# Antibody edits against a DUF4177 domain-containing protein

Our target is a DUF4177 domain-containing protein from Catenuloplanes.

Target sequence: MATRQSPEEIVATRQVSAGAVLEGRADLRFYHYRHLAVLSDGTVEPERLARLIAAVEHLDAYGWELVTLSPSTDARRLIAILRRRSLG

Starting antibody Fv, with heavy and light chains each numbered sequentially: VH: QVQLQESGAELVRPGASVKLSCKASGYGSNGGEFNWVKQRPGQGLEWIGNIDPYDDKTNYNQKFKDKATLTVDKSSNTAYIQLSSPTSEDSAVYYCTRVPLLHYYWGQGTTLTVSA VL: DIQLTQSPALMSASPGEKVTMTCSASSSVLSLYWYQQKPRSSPKPWIYLASNLESGVPARFSGSGSGTSYSLTISSMEAEDAATYYCQQGDYTSLTFGGGTKLELK

All structures and binding effects here were predicted by computation, not measured in a laboratory.

## Heavy CDR-H3 and the light-chain loops

We begin in CDR-H3 with heavy Y104H/Y105S. The first tyrosine lay against target R29 and the second against target Y62, each hydrogen-bonded to its partner. The calculation strongly disfavored the pair, so the starting design stayed. The variant could not be placed reliably. Smaller side chains may have lacked the reach and surface of the tyrosines, though we cannot say which edit mattered.

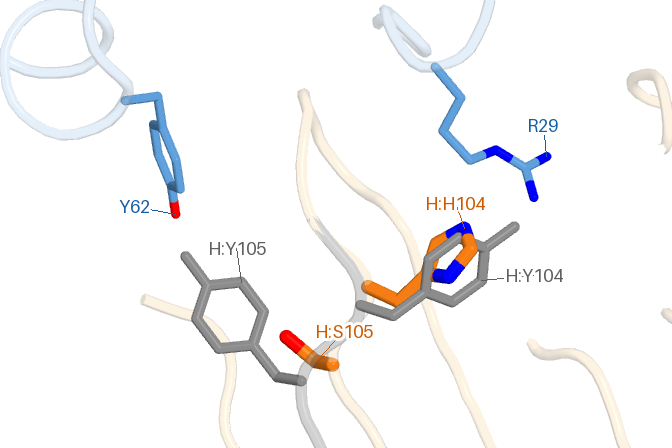
Heavy Y104H/Y105S near target R29 and Y62, with old side chains gray, new ones orange and target residues blue, as in all close-ups. Here and below, any dashes link polar atoms that lie close in one sampled model; only those that persist from model to model count as bonds in the text.

The next step was light D91S, in CDR-L3. The aspartate sat near the like-charged target E8, and its backbone hydrogen-bonded to target R29. The calculation was indifferent, and D91 stayed. Serine kept the backbone bond and removed the charge pairing, while heavy Y54 gained contact with target R4. Apparently that repulsion had cost little.

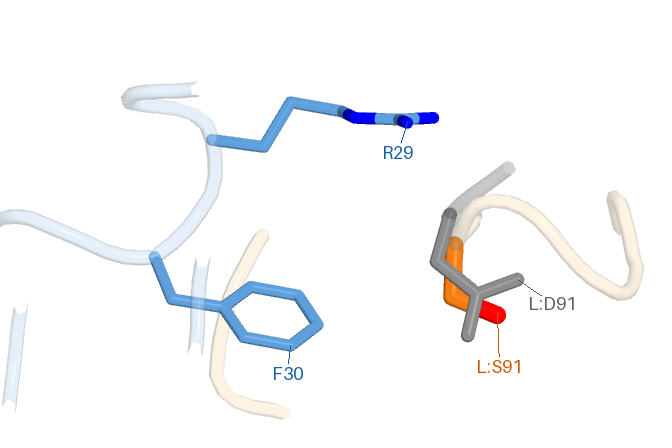
Light D91S with target R29 and F30.

Then came light L30S/N52R. L30, in CDR-L1, rested on target F30 and made a backbone hydrogen bond to target H32; N52, in CDR-L2, only grazed target R84. Favored by the calculation, this became the best design so far. Serine preserved the leucine's interactions, arginine lay along R84 despite their shared charge, and light L49 gained contact with target Y31. The added contact may have outweighed the repulsion, but neither edit was tested alone.

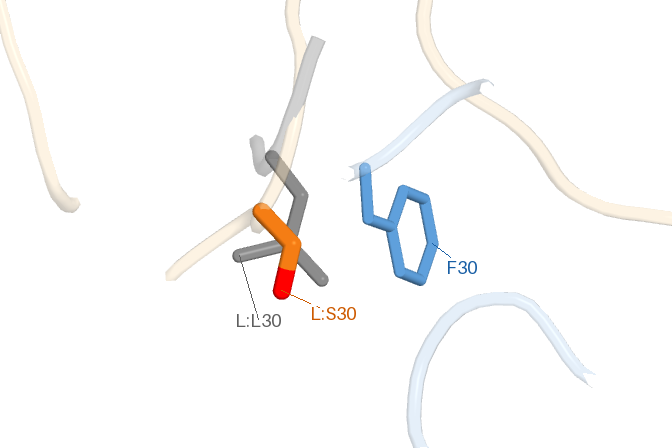
Light L30S beside target F30.

Light G90D changed a CDR-L3 glycine that brushed target R29 and F30. It was heavily disfavored by the calculation and dropped. No dependable complex emerged. An acid near an arginine sounds attractive, but there may have been no room for a side chain, or the loop may have needed glycine's flexibility.

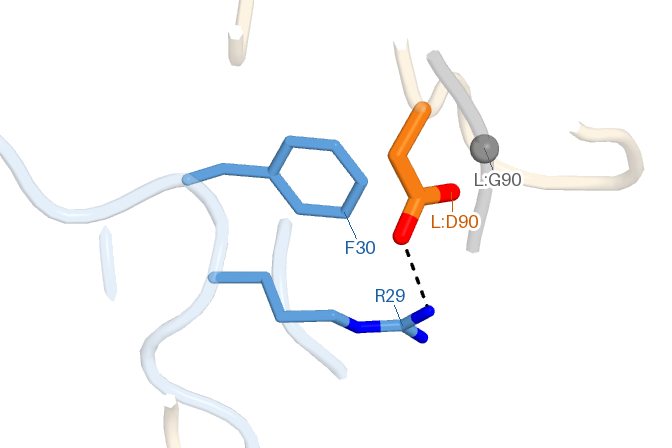
Light G90D with target R29 and F30.

## The heavy loops around target H58 and Y62

Heavy G28Q/G32A replaced two CDR-H1 glycines, the first just within reach of target H58 and Y62, the second of target G24. The calculation strongly disfavored this step, and both glycines stayed. The binder's position became uncertain. One or both edits may have disturbed the loop's shape; the sparse original contacts offer no explanation.

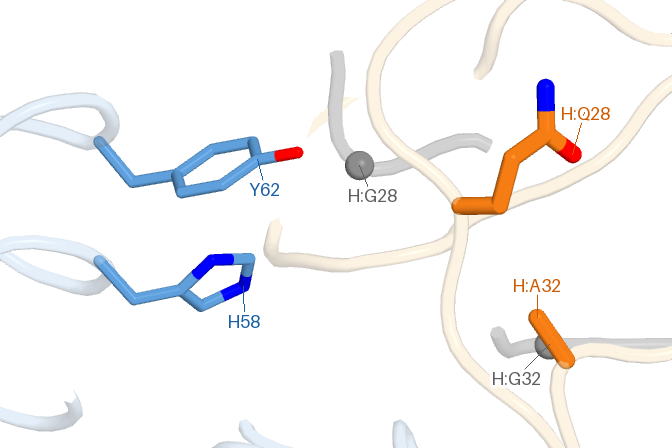
Heavy G28Q/G32A laid onto the earlier design's pose, with target H58 and Y62.

Back in CDR-H3, heavy P100H replaced a proline that scarcely met target A26. This edit the calculation favored, and we carried it forward. Histidine hydrogen-bonded to target H58 and settled against both H58 and Y62. A ring that can also make polar bonds probably suited these exposed, polar aromatic side chains.

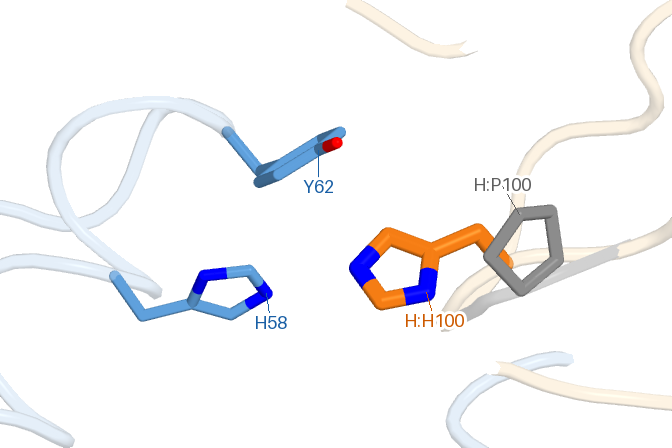
Heavy P100H with target H58 and Y62.

Two residues along, heavy L102D put an acid in place of a leucine that leaned on target L28. The change was favored by the calculation and joined the best design so far. Aspartate still touched L28 and added a salt bridge to target R84, although heavy Y27 lost a hydrogen bond to target H58. Notice that a hydrophobic contact did not require a hydrophobic residue: pairing with the nearby arginine was seemingly worth more.

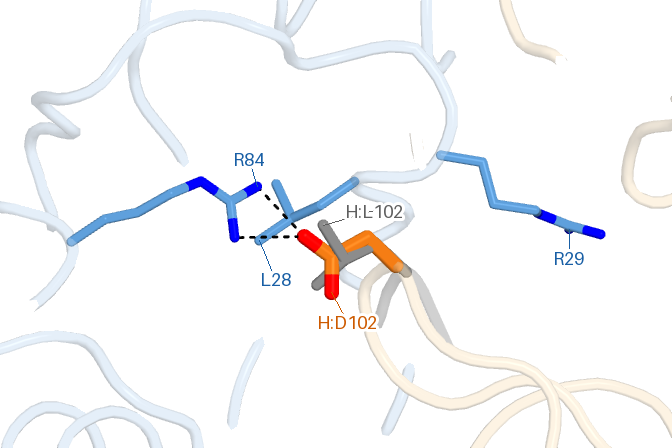
Heavy L102D with target L28, R29 and R84.

What about its neighbor? Heavy L101T changed a leucine nestled among target L28, L59 and Y62, with a backbone-to-backbone hydrogen bond to L28. The calculation disfavored threonine, so leucine stayed. The backbone bond and the contacts with L28 and Y62 survived, but L59 was out of reach, and heavy Y27 let go of target A61 and Y62. New contacts from heavy H100 and light Y92 did not compensate. The shorter, more polar side chain probably filled this hydrophobic hollow less well.

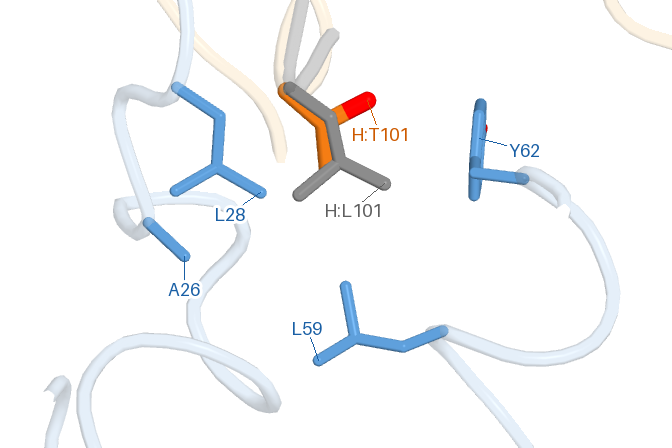
Heavy L101T with target A26, L28, L59 and Y62.

Heavy Y27G/L101D changed that same leucine along with a CDR-H1 tyrosine, which touched target A61 and bonded through its backbone to target Y62. The pair was sharply disfavored by the calculation and set aside. There was no trustworthy placement to inspect. Burying a charge among leucines is usually costly, which would fit the threonine result, but losing the tyrosine could also have contributed.

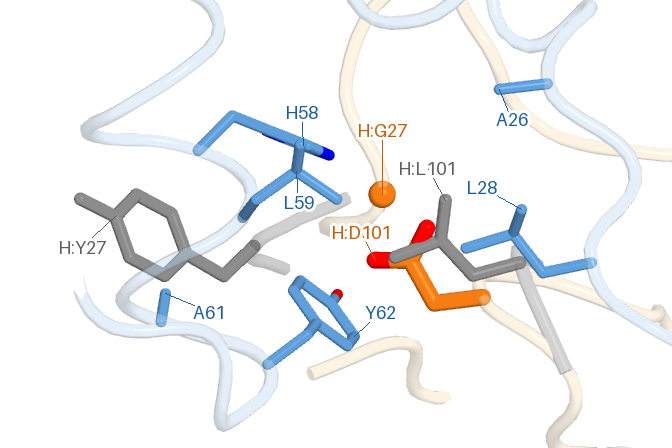
Heavy Y27G/L101D laid onto the earlier design's pose, with target A26, L28, H58, L59, A61 and Y62.

## Around the target loop from E23 to H32

The next step combined heavy Y104N with light S31K. The tyrosine lay against target R29 and hydrogen-bonded to it; the serine, in CDR-L1, bonded to R29's backbone and touched target F30. The calculation disfavored the combination by a wide margin, and we kept neither edit. The complex could not be modelled with confidence. Lysine may have crowded the loop or repelled R29, and this was again a variant lacking Y104, though never in isolation.

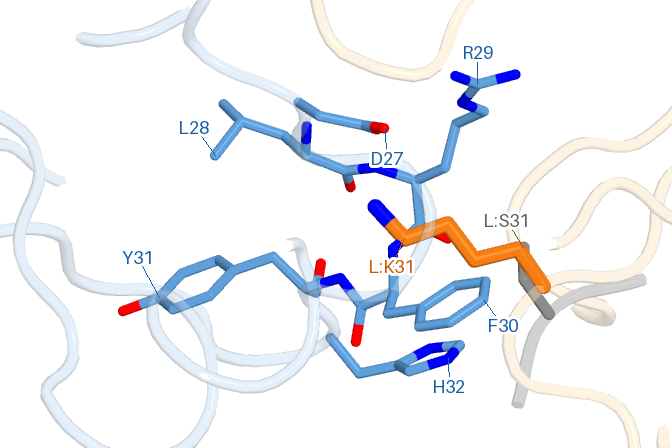
Light S31K laid onto the earlier design's pose, with target D27 through H32.

In CDR-H2, heavy Y54M replaced a tyrosine that contacted target M1 and R25 and hydrogen-bonded to the backbone of target A2. The calculation had no real preference, so tyrosine remained. Methionine retained only the R25 contact, suggesting that the hold on the target's N-terminal tip contributed little.

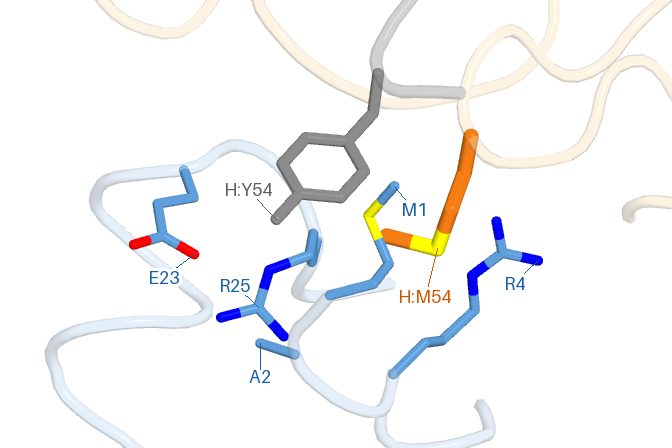
Heavy Y54M with target M1, A2, R4, E23 and R25.

Heavy G28P returned to a CDR-H1 glycine, whose backbone by now hydrogen-bonded to target Y62. The calculation favored proline, making this the best design so far. It rested against target L22, E23 and G24. New hydrogen bonds joined the backbones of heavy N30 and target E23, and linked heavy L101 and light Y33 to the backbone of target R29. Meanwhile heavy Y27 lost its contacts with target A61 and Y62, and heavy Y104 no longer lay against R29. Proline may have fixed the loop in a useful shape, something glutamine would not have done. Evidently glycine itself was not required.

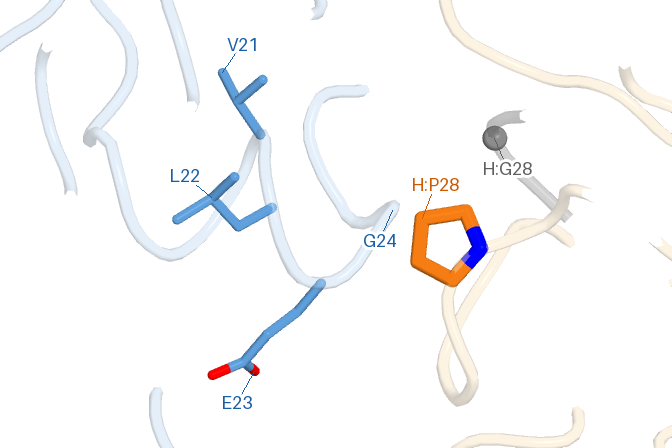
Heavy G28P, with the old binder laid onto the new pose, beside target V21, L22, E23 and G24.

With heavy D52I, a CDR-H2 aspartate salt-bridged to target R4 became hydrophobic. This was strongly disfavored by the calculation, and aspartate stayed. The binder adopted a different pose, with isoleucine merely skimming target V21 through G24 and H58. The charge pair had probably helped to orient the antibody.

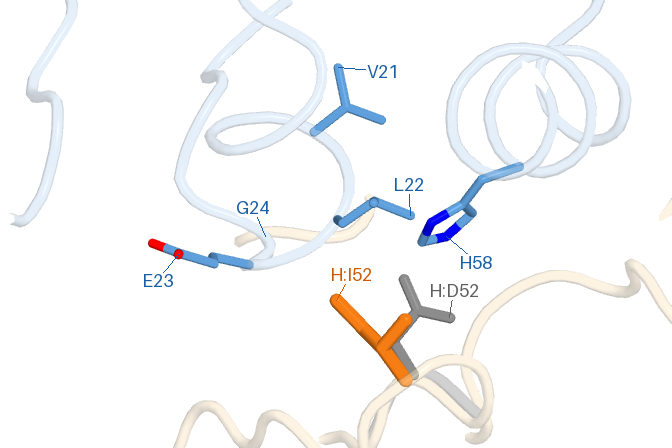
Heavy D52I, with the old binder laid onto the new pose, near target V21, L22, E23, G24 and H58.

Next we had heavy V99L with light L49N. The CDR-H3 valine touched target R29, and the CDR-L2 leucine spanned target R29 through H32. Neither favored nor disfavored by the calculation, the pair was left behind. Heavy L99 also reached target D27, while light N49 gave up R29 and F30 but hydrogen-bonded to H32 and the Y31 backbone. Elsewhere, heavy V2 gained a backbone bond to target Y62 and heavy N30 lost its bond to target E23. Gains and losses may have cancelled.

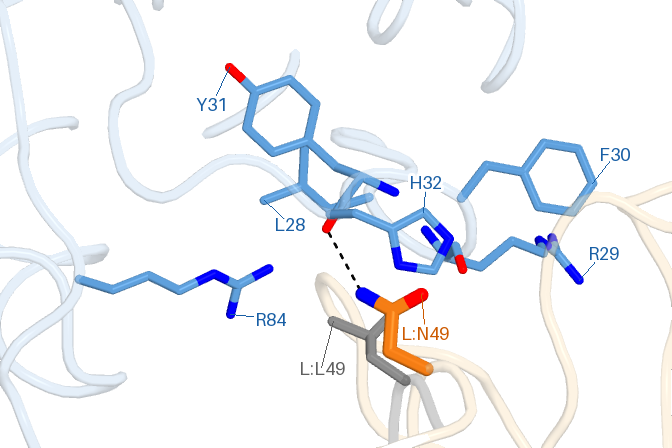
Light L49N with target L28 through H32 and R84.

Heavy V99I changed only that valine beside target R29. The calculation saw little difference, so valine stayed. Isoleucine made the same contact, and its extra carbon apparently found nothing useful to do.

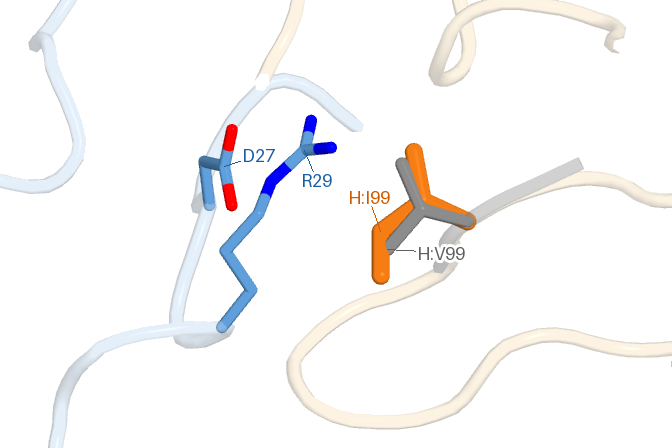
Heavy V99I with target D27 and R29.

Heavy G32R came together with light Y33F. The glycine had only a glancing contact with target G24, and the CDR-L1 tyrosine hydrogen-bonded to the backbone of target R29. Together they were favored by the calculation and carried forward. Arginine lay along target R25 and D27, bonding to the R25 backbone and forming a salt bridge with D27, despite the positive R25 and R29 nearby. Phenylalanine gave up the hydroxyl's bond and rested against R29. The salt bridge is a tempting explanation, but the credit belongs to the pair.

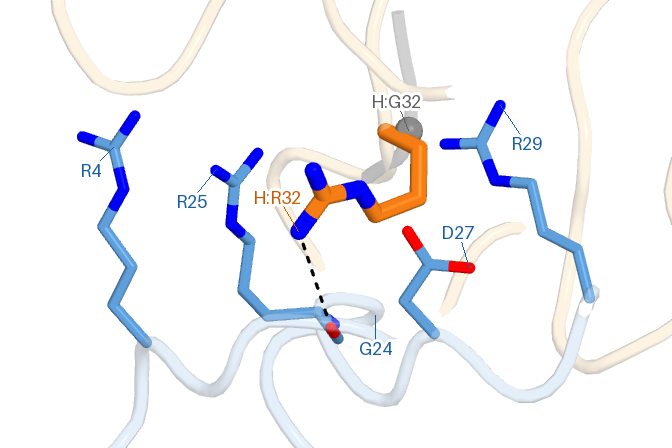
Heavy G32R with target R4, G24, R25, D27 and R29.

Next door, heavy E33K reversed the charge of a glutamate salt-bridged to target R29. The calculation strongly disfavored it, and glutamate stayed. Lysine found no stable partner, heavy P28 lost contact with target H58, and heavy G31 and R32 lost hydrogen bonds to target R25. Another positive charge among these arginines probably pushed the loop away.

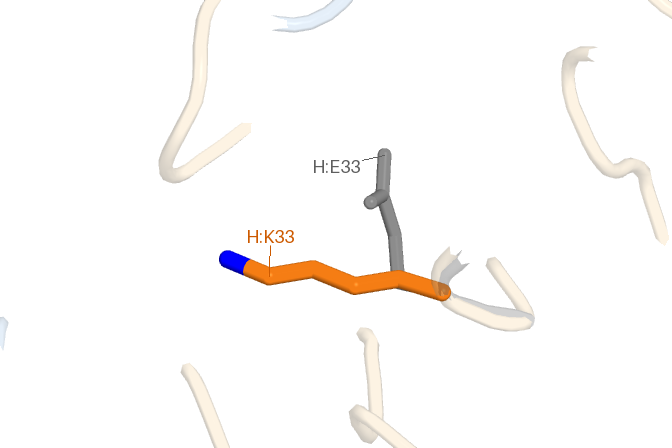
Heavy E33K, with the old binder laid onto the new pose and no target residue close enough to draw.

## What this target wants from a binder

The best design overall carried heavy G28P/G32R/P100H/L102D and light L30S/Y33F/N52R. The calculation strongly favored it over the start and modelled its interface with confidence.

Its sequence: VH: QVQLQESGAELVRPGASVKLSCKASGYPSNGREFNWVKQRPGQGLEWIGNIDPYDDKTNYNQKFKDKATLTVDKSSNTAYIQLSSPTSEDSAVYYCTRVHLDHYYWGQGTTLTVSA VL: DIQLTQSPALMSASPGEKVTMTCSASSSVSSLFWYQQKPRSSPKPWIYLASRLESGVPARFSGSGSGTSYSLTISSMEAEDAATYYCQQGDYTSLTFGGGTKLELK

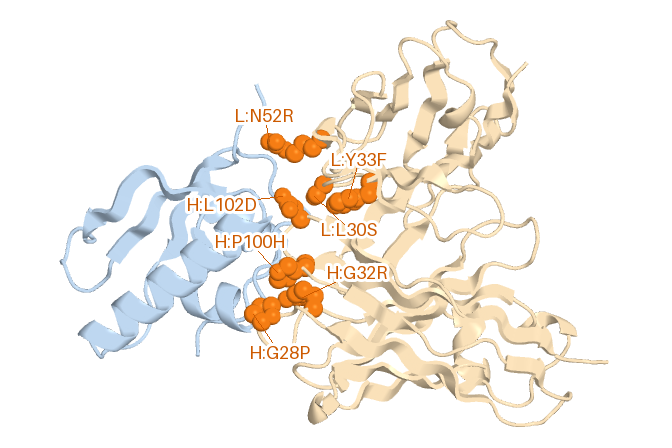
The whole final complex, with the target pale blue, the binder pale orange and side chains differing from the start as orange spheres.

The predictions favor acids facing the target's arginines: heavy E33 for R29, heavy D102 for R84, and heavy D52, which began paired with R4 and ended with R25, as heavy D55 took up R4. They favor a leucine at heavy 101 among target L28, L59 and Y62, a polar ring at heavy 100 against H58 and Y62, and proline at heavy 28 beside L22 and G24.

With less certainty, because these were changed in pairs, they favor heavy R32 reaching target D27, heavy Y104 and light F33 at R29, small serines at light 30 and 31 against F30, and light R52 along R84. Heavy 54, heavy 99 and light 91 tolerated the substitutions tried.

The predictions argue against a positive charge at heavy 33, a hydrophobic replacement at heavy 52, a short polar residue at heavy 101, and aspartate at light 90, where even an arginine nearby did not make an acid welcome.